Researcher: The target is protease synthase and sporulation negative regulatory protein PAI 1, from Vibrionaceae.

Target sequence: MVNIRLAKSSDLPVLEQMMYELHNEHHVACPQHFKSAEAVMEEKRIADYLESPEGLVFVALCDHCCIGFVSGHFADLVSSVSKTVLMGSIDEFYVLSSYRGQGVGSQLFQRIEKEFEDYGVQQVFVEVWDFNQSAVKLYQKLGFSHHIHCLRKGIR

Our starting design is a 63-residue minibinder: DDDEEEEIEREWEKLLERAESDPEALELLLRLISAYRRKHGALPRRFREMYRIAVRLLRRLRR

This is the structural model for those sequences.
């Protein structure tokens, strides 16, 4: 049975471990683009999300063990060409590999979405790296549609 | 439990009433809410509206 709750300060060691694993997966998937997990961890701290009033972190627990998390935040979507919108942003999203494909990710997303809804957010955004097509498919099943495409072209 | 939450609610409401005109009161309220979440792993329903209002005020100040 999976239980979802807001993260506590006592969860920090396991959250830091999962942040490391998440960024290591990105680095392994595309080492020419992503920094090593060690380098990312020097600059990006999950503890800052716990301390920030605009930050949200939820943990998924199975038998009292943390098996996944989602982090996000409230923000204004500000653009020189569009209306300002209060939004929720999904920032980090990770489930231990042995627990994937069992609905844990959907439960984590539903929990943070409920928090966004309770706050009055009407739009939720997530950025997904192109190599991660399984995440794209998951978010589409969860009701996301494409909003903006960021395209790149090598010069050399 | 409910008594403690009621005392907290009264104290936070005083801070919220000041928060629109006093950025230090807003900052303190937001820190207290964040500390509560980090300690308990939850934010009770009675505090949610205060949190919503406080975050919206913070965002106005940052614009």
């Amino acid at each position: 049975m999976v239980n979802i709750r807001l993260a506590k300060s006592s969860d920090l060691p396991v959250l830091e471990q999962m942040m490391y694993e998440l960024h290591n997966e990105h680095h392994v998937a595309c080492p020419q683009h992503f920094k090593s997990a060690e380098a990312v961890m020097e600059e990006k701290r999950i503890a800052d999300y716990l301390e920030s009033p605009e930050g949200l972190v939820f943990v998924a627990l199975c038998d009292h063990c943390c098996i996944g998390f989602v982090s996000g935040h409230f923000a204004d979507l500000v653009s020189s060409v569009s209306k300002t919108v209060l939004m929720g942003s999904i920032d980090e999203f990770y489930v231990l590999s042995s627990y994937r494909g069992q609905g844990v990710g959907s439960q984590l997303f539903q929990r943070i979405e409920k928090e966004f809804e309770d706050y009055g957010v009407q739009q939720v955004f997530v950025e997904v790296w192109d190599f991660n097509q399984s995440a794209v498919k998951l978010y589409q099943k969860l009701g996301f549609s494409h909003h903006i495409h960021c395209l790149r072209k090598g010069i050399r | 439990d409910d008594d403690e939450e009621e005392e907290i609610e009264r104290e936070w409401e005083k801070l919220l009433e000041r928060a629109e005109s006093d950025p230090e009161a807003l900052e303190l309220l937001l820190r207290l809410i964040s500390a509560y979440r980090r300690k308990h792993g939850a934010l009770p329903r009675r505090f949610r509206e205060m949190y919503r209002i406080a975050v919206r005020l913070l965002r106005r100040l940052r614009r």

Where does it sit?

Modeller: The site centres on the target's loop from Ser52 to Glu54, between a patch around Leu6 and Ser9 and another including Phe74, Asp76 and Tyr119. Every structure and outcome here is a computed prediction, with no assay behind it. Each candidate is compared with the template, the best design so far.

Researcher: In helix 2, binder Arg38 rests against target Leu50 and Glu51 and shares a backbone hydrogen bond with target Ser9. Is R38Q predicted to raise, lower or preserve binding?

Modeller: It lowers predicted binding sharply. The candidate has no reliable pose, so its contacts cannot tell us why.

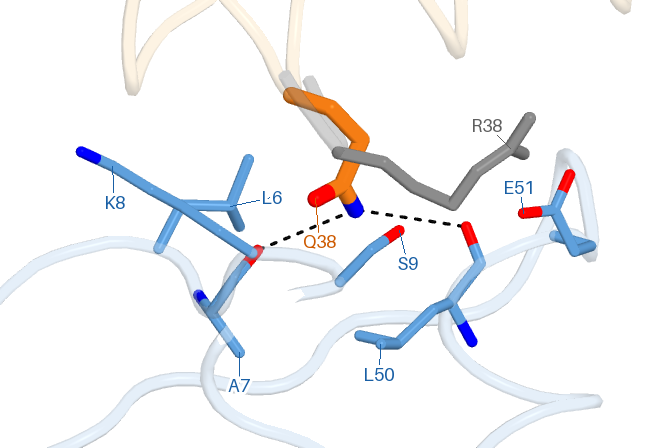
R38Q near target Ser9, Leu50 and Glu51, with the old side chain gray, the new one orange and target residues blue. In every panel, a dashed line is a polar contact in that particular model; some don't hold up in repeat predictions, and the text doesn't count them.

Researcher: Binder Ala42, in a loop, grazes target Leu6. Arg59, in helix 3, forms salt bridges with target Glu54 and Asp76. Which way would A42V with R59G move predicted binding?

Modeller: Downward, with no dependable placement. Glycine cannot form those bridges and tends to weaken helices, but either change could be responsible.

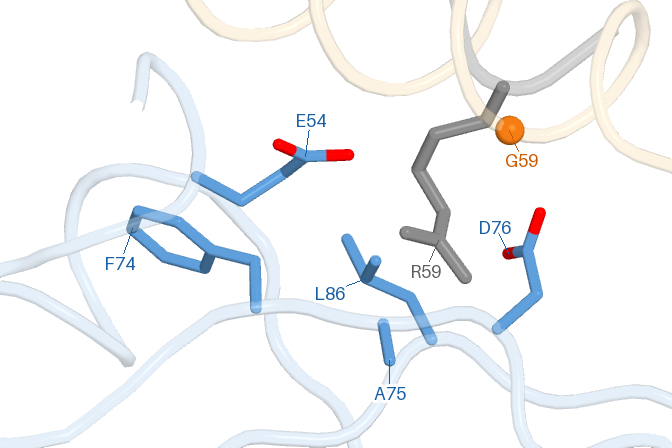
R59G near target Glu54, Ala75 and Asp76.

Researcher: Binder Lys39 in helix 2 brushes target Lys8, and Val55 in helix 3 brushes target Pro53. How should K39W with V55W rank in predicted binding?

Modeller: Far below the template, and the pose is uncertain. One or both tryptophans may be too bulky.

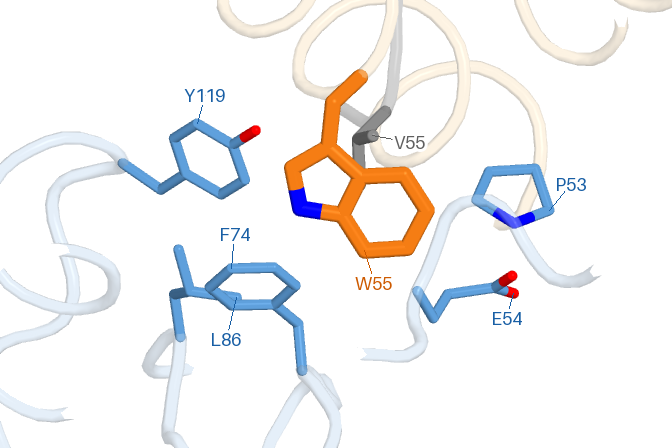
V55W near target Pro53, Phe74 and Tyr119.

Researcher: Binder Arg37, in helix 2, lies against target Leu6 and hydrogen-bonds to the target backbone at Ser52 and Gly55. Does R37V raise, lower or preserve predicted binding?

Modeller: It lowers it greatly, leaving no trustworthy pose. Valine's side chain cannot donate hydrogen bonds, so an anchor is probably lost.

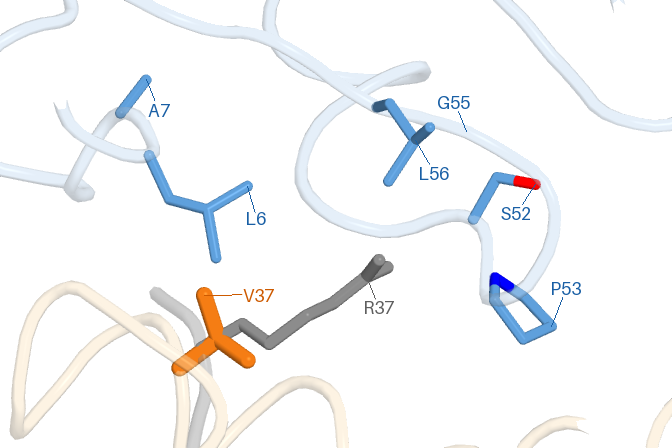
R37V laid onto the earlier design's pose, near target Leu6, Ser52 and Gly55.

Researcher: Binder Ser34, also in helix 2, only skims the target from Leu50 to Pro53. In what direction, if any, would S34V move modelled binding?

Modeller: Strongly upward. Val34 packs against target Glu51 and Pro53, probably filling space that serine leaves open and giving the proline ring a nonpolar partner. Binder Tyr51 loses its packing with target Tyr119, and binder Leu58 with target Glu54, yet this becomes the template.

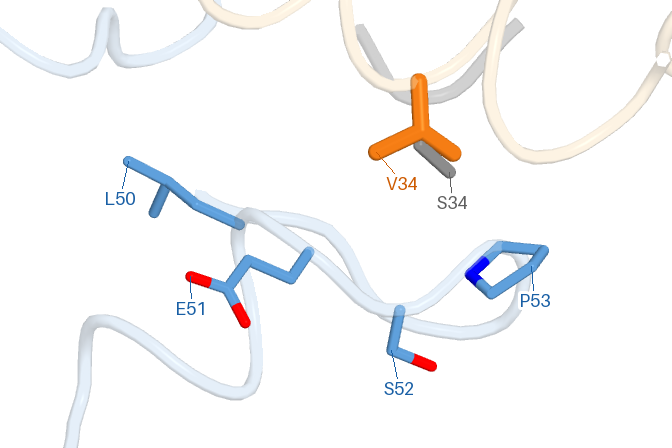
S34V near target Glu51 and Pro53.

Researcher: Back to binder Arg37, with its hydrogen bonds to the target backbone. Where does R37Q rank in predicted binding?

Modeller: Far below the template, without a convincing pose. Glutamine can donate hydrogen bonds, so polarity alone seems insufficient. Together with the valine result, this suggests a need for arginine's reach and its broad, charged tip.

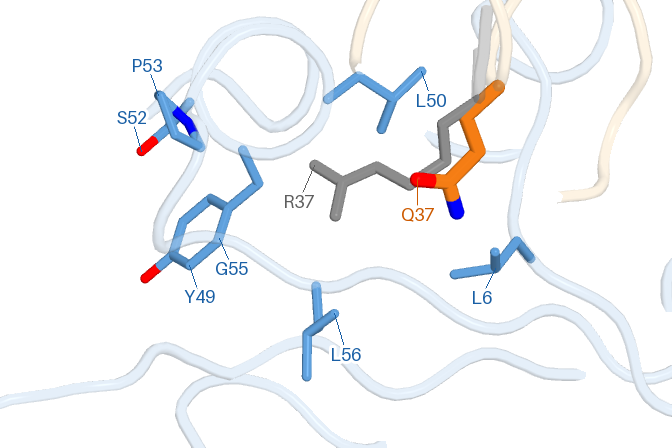
R37Q laid onto the earlier design's pose, near target Leu6, Ser52 and Gly55.

Researcher: Binder Leu58, in helix 3, now only grazes target Glu54. Is L58R expected to raise, lower or preserve binding?

Modeller: Predicted binding is roughly preserved, so Leu58 stays. Arg58 packs against target Pro53 and forms a salt bridge with Glu54, but binder Arg62 loses its own bridge there, perhaps making an even trade. Binder Arg48 also pairs with target Glu115 and Asp118 while nearing the like-charged Arg111.

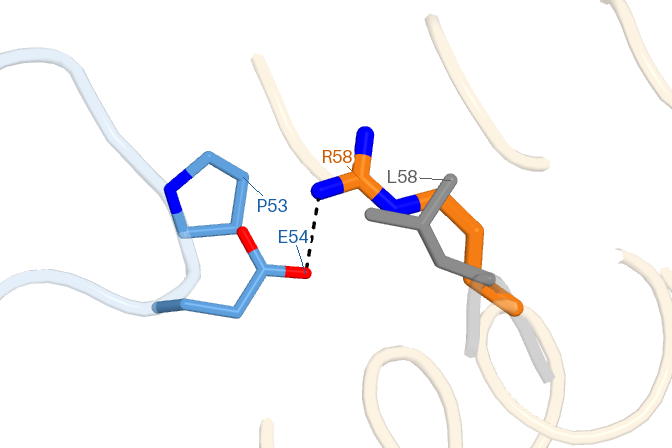
L58R near target Pro53 and Glu54.

Researcher: Binder Arg38 still contacts target Ser9, Leu50 and Glu51. Which way would R38G move predicted binding?

Modeller: It stays about level, and the template stands. Gly38 keeps the backbone bond to target Ser9. The side-chain packing goes, but binder Arg37 gains a hydrogen bond to the backbone of target Leu50. Arginine thus looks dispensable here, which leaves glutamine's poor showing unexplained.

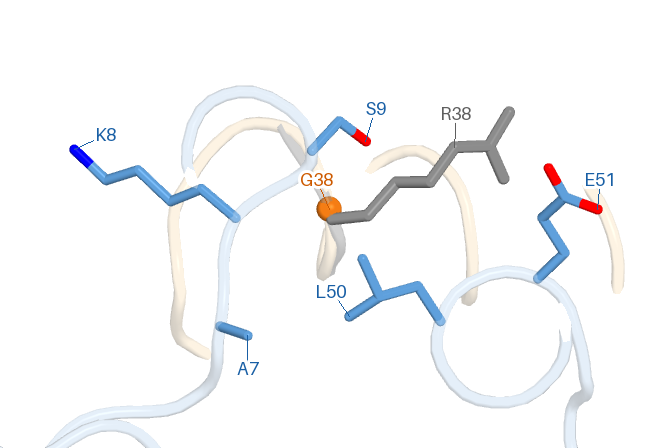
R38G near target Ser9, Leu50 and Glu51.

Researcher: Binder Arg48, in helix 3, has no lasting target contact in this template. How should R48A rank in predicted binding?

Modeller: Above the template, which it replaces. Ala48 makes no steady contact either, but binder Tyr51 and Val55 gain packing against target Pro53, while binder Arg52 loses a hydrogen bond to the backbone of target Asp118. Removing a positive charge that can stray near target Arg111 may help the helix settle.

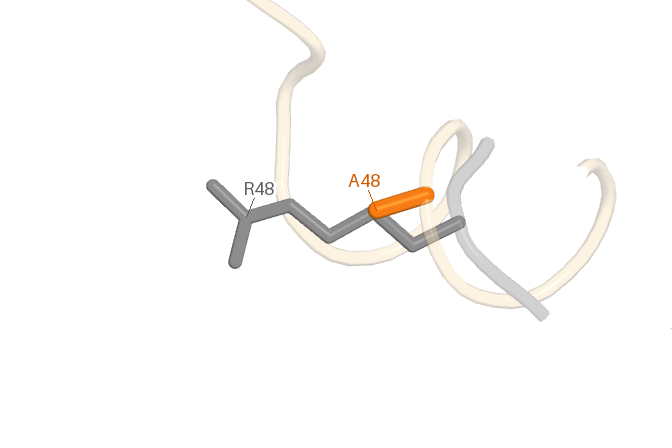
R48A, with no target residue close enough to be drawn.

Researcher: Neither binder Glu11, in helix 1, nor Ala48 steadily touches the target. Does E11A with A48R raise, lower or preserve modelled binding?

Modeller: It lowers it. Ala11 stays out of contact, while Arg48 sits near target Arg111. Binder Val55 and Arg56 lose packing with target Tyr119, and binder Arg59 its bridge to target Glu54. Repulsion would fit the previous result, though E11A may contribute.

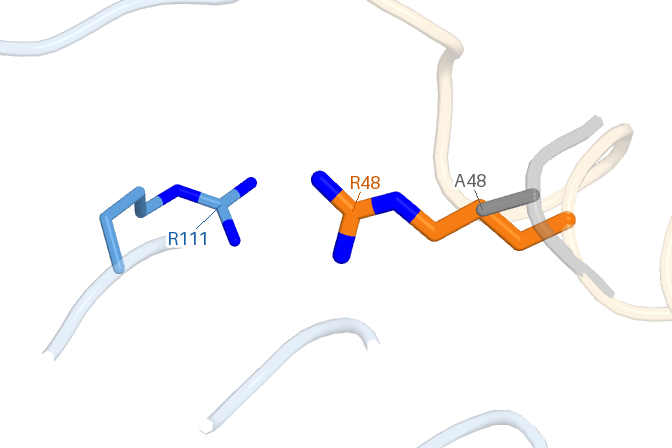
A48R near target Arg111.

Researcher: Binder Leu58 now rests on target Pro53 and Glu54. In what direction would L58A move predicted binding?

Modeller: Downward. Ala58 has no steady contact, and binder Tyr51 comes off target Phe74. Since arginine is tolerated here, the position probably needs enough length to reach the target loop.

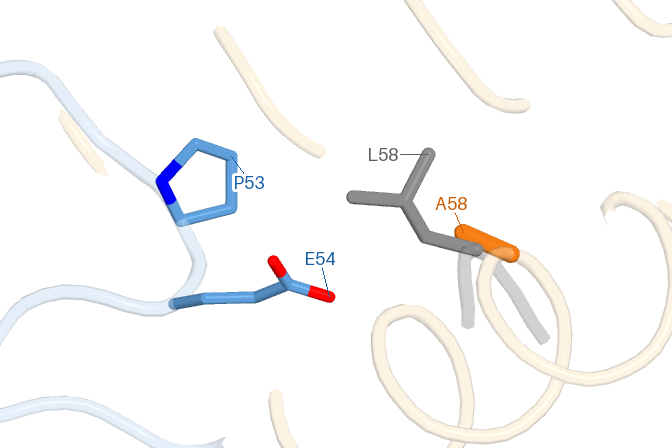
L58A near target Pro53 and Glu54.

Researcher: Binder Arg52, in helix 3, forms a salt bridge with target Glu115 and lies against Asp118 and Tyr119. Binder Arg38 still meets target Ser9, Leu50 and Glu51. Where does R38G with R52H rank in predicted binding?

Modeller: Above the template, and both changes carry forward. His52 hydrogen-bonds to target Glu115 and retains the packing. Gly38 keeps only its backbone bond, while binder Arg37 adds bonds to the target backbone at Tyr49 and Leu50. Glycine may give Arg37 room, and histidine may fit more compactly. R38G alone was neutral on an earlier template, but R52H is never seen alone, so the credit remains shared.

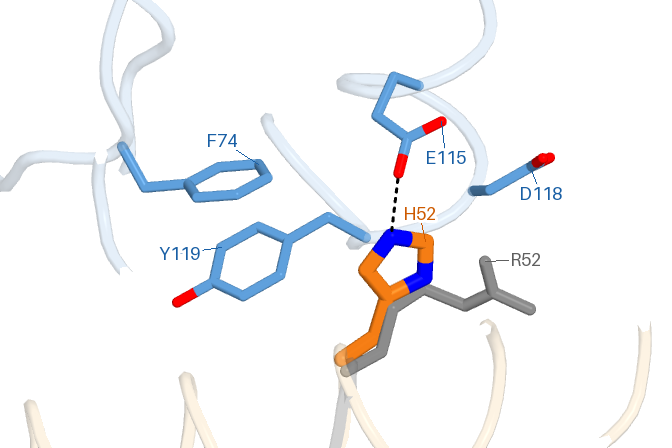
R52H near target Glu115, Asp118 and Tyr119.

Researcher: Binder Leu43, in the loop between helices 2 and 3, makes only glancing contact with target Leu6. Is L43A predicted to raise, lower or preserve binding?

Modeller: It lowers predicted binding greatly. Ala43 still grazes target Leu6, so the contacts do not explain the drop. Leucine may support the binder's own fold.

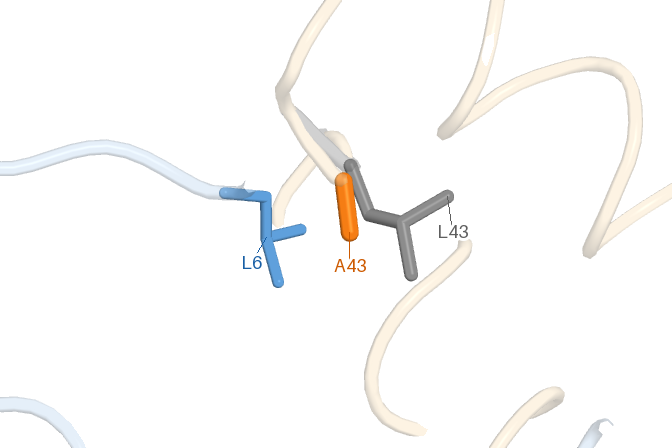
L43A near target Leu6.

Researcher: Binder Arg59 pairs with target Glu54 and Asp76 and leans on Phe74 and Ala75. Which way would R59D move modelled binding?

Modeller: Downward. Asp59 loses those contacts and puts a negative charge beside target Asp76, probably turning attraction into repulsion. Binder Leu58 also shifts from target Glu54 to Pro53.

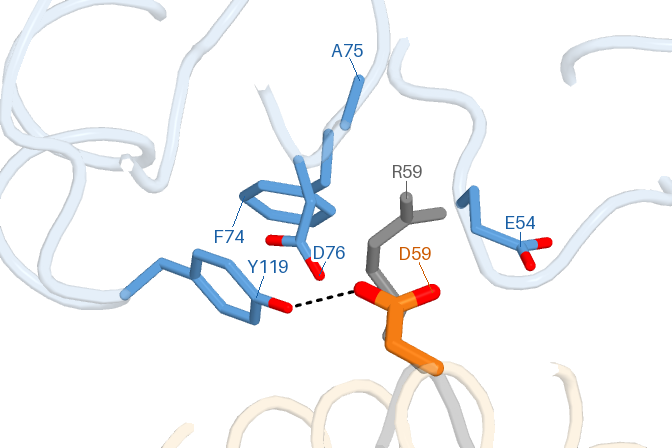
R59D near target Glu54, Phe74 and Asp76.

Researcher: Binder Val55 now nestles among target Pro53, Phe74 and Tyr119. How should V55T rank in predicted binding?

Modeller: Far below the template. Thr55 still touches target Pro53 and Tyr119 and even hydrogen-bonds to the latter, but both it and binder Tyr51 lose target Phe74. Binder Gly41 also loses its backbone bond to target Leu6. Threonine is about valine's size, so the likely problem is a hydroxyl in a nonpolar hollow.

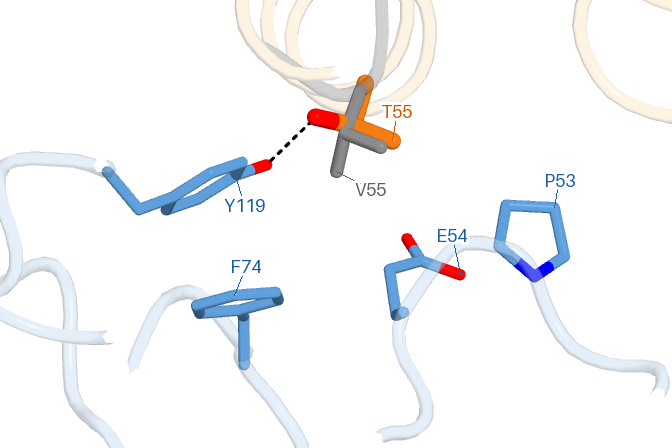
V55T near target Pro53, Phe74 and Tyr119.

Researcher: Binder Arg56, in helix 3, lies against target Tyr119 and hydrogen-bonds to its backbone. Binder Arg59 bridges target Glu54 and Asp76. Does R56F with R59H raise, lower or preserve predicted binding?

Modeller: It lowers it. Phe56 keeps the packing but loses the hydrogen bond. His59 hydrogen-bonds to target Glu54 and packs against Glu54, Phe74 and Ala75, but forms no salt bridge. Binder Val55 also leaves target Pro53. The lost polar contacts probably matter, though neither change can be singled out.

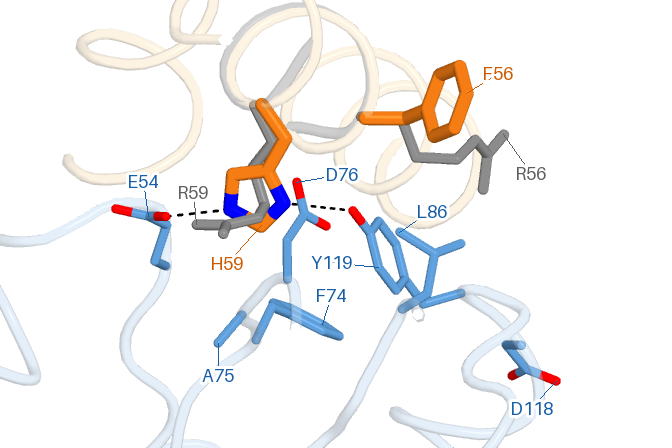
R56F and R59H near target Glu54, Asp76 and Tyr119.

Researcher: Return to binder Val55, among target Pro53, Phe74 and Tyr119. In what direction would V55F move predicted binding?

Modeller: Steeply downward. Phe55 touches target Phe74 and Tyr119 but trades Pro53 for Glu54. As with threonine, binder Tyr51 loses target Phe74, and binder Gly41 its bond to target Leu6. The ring probably shifts the whole binder, suggesting that this hollow selects for size as well as nonpolar character.

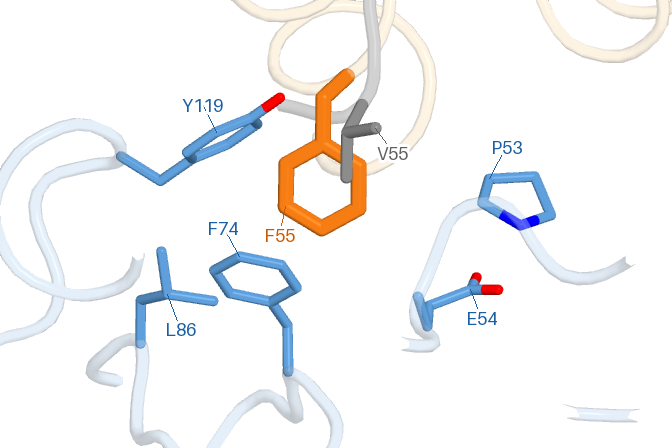
V55F near target Pro53, Glu54, Phe74 and Tyr119.

Researcher: Which design is best overall?

Modeller: The one carrying S34V, R38G, R48A and R52H. Its predicted binding is far better than the starting design's, and its interface is modelled with confidence.

Its sequence is: DDDEEEEIEREWEKLLERAESDPEALELLLRLIVAYRGKHGALPRRFAEMYHIAVRLLRRLRR

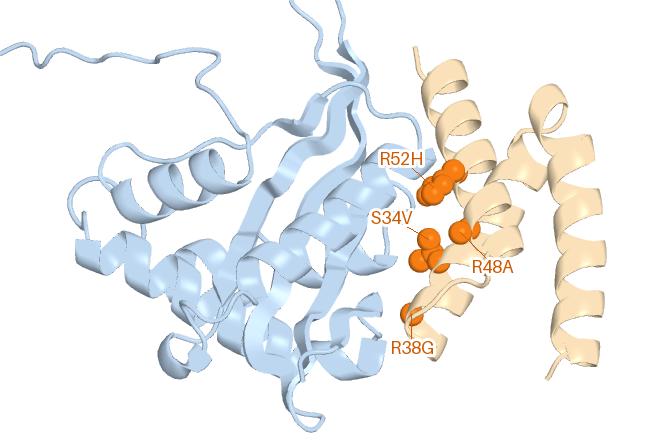
The final complex, with the target pale blue, the binder pale orange and side chains that differ from the start as orange spheres.

Researcher: What does this target want from a binder?

Modeller: The predictions favor nonpolar packing around target Pro53, supplied by binder Leu30, Val34, Tyr51 and Val55. Position 55, which also meets target Phe74 and Tyr119, appears to need a compact, nonpolar side chain.

Around that core, they favor binder Arg37 for hydrogen bonds to the target backbone, with binder Gly38 and Gly41 making backbone bonds to target Ser9 and Leu6. Binder Arg59, Arg62 and Arg63 complement the acidic patch of target Glu54 and Asp76, while binder His52 and Arg56 hold the edge at target Glu115 and Tyr119. Binder position 58 suits a long side chain, and Leu43 is worth keeping despite its slight contact.

In the binder, the predictions argue against shortening Arg37, glutamine at 38, a polar or bulky residue at 55, a negative charge at 59, and probably a positive charge at 48, near target Arg111.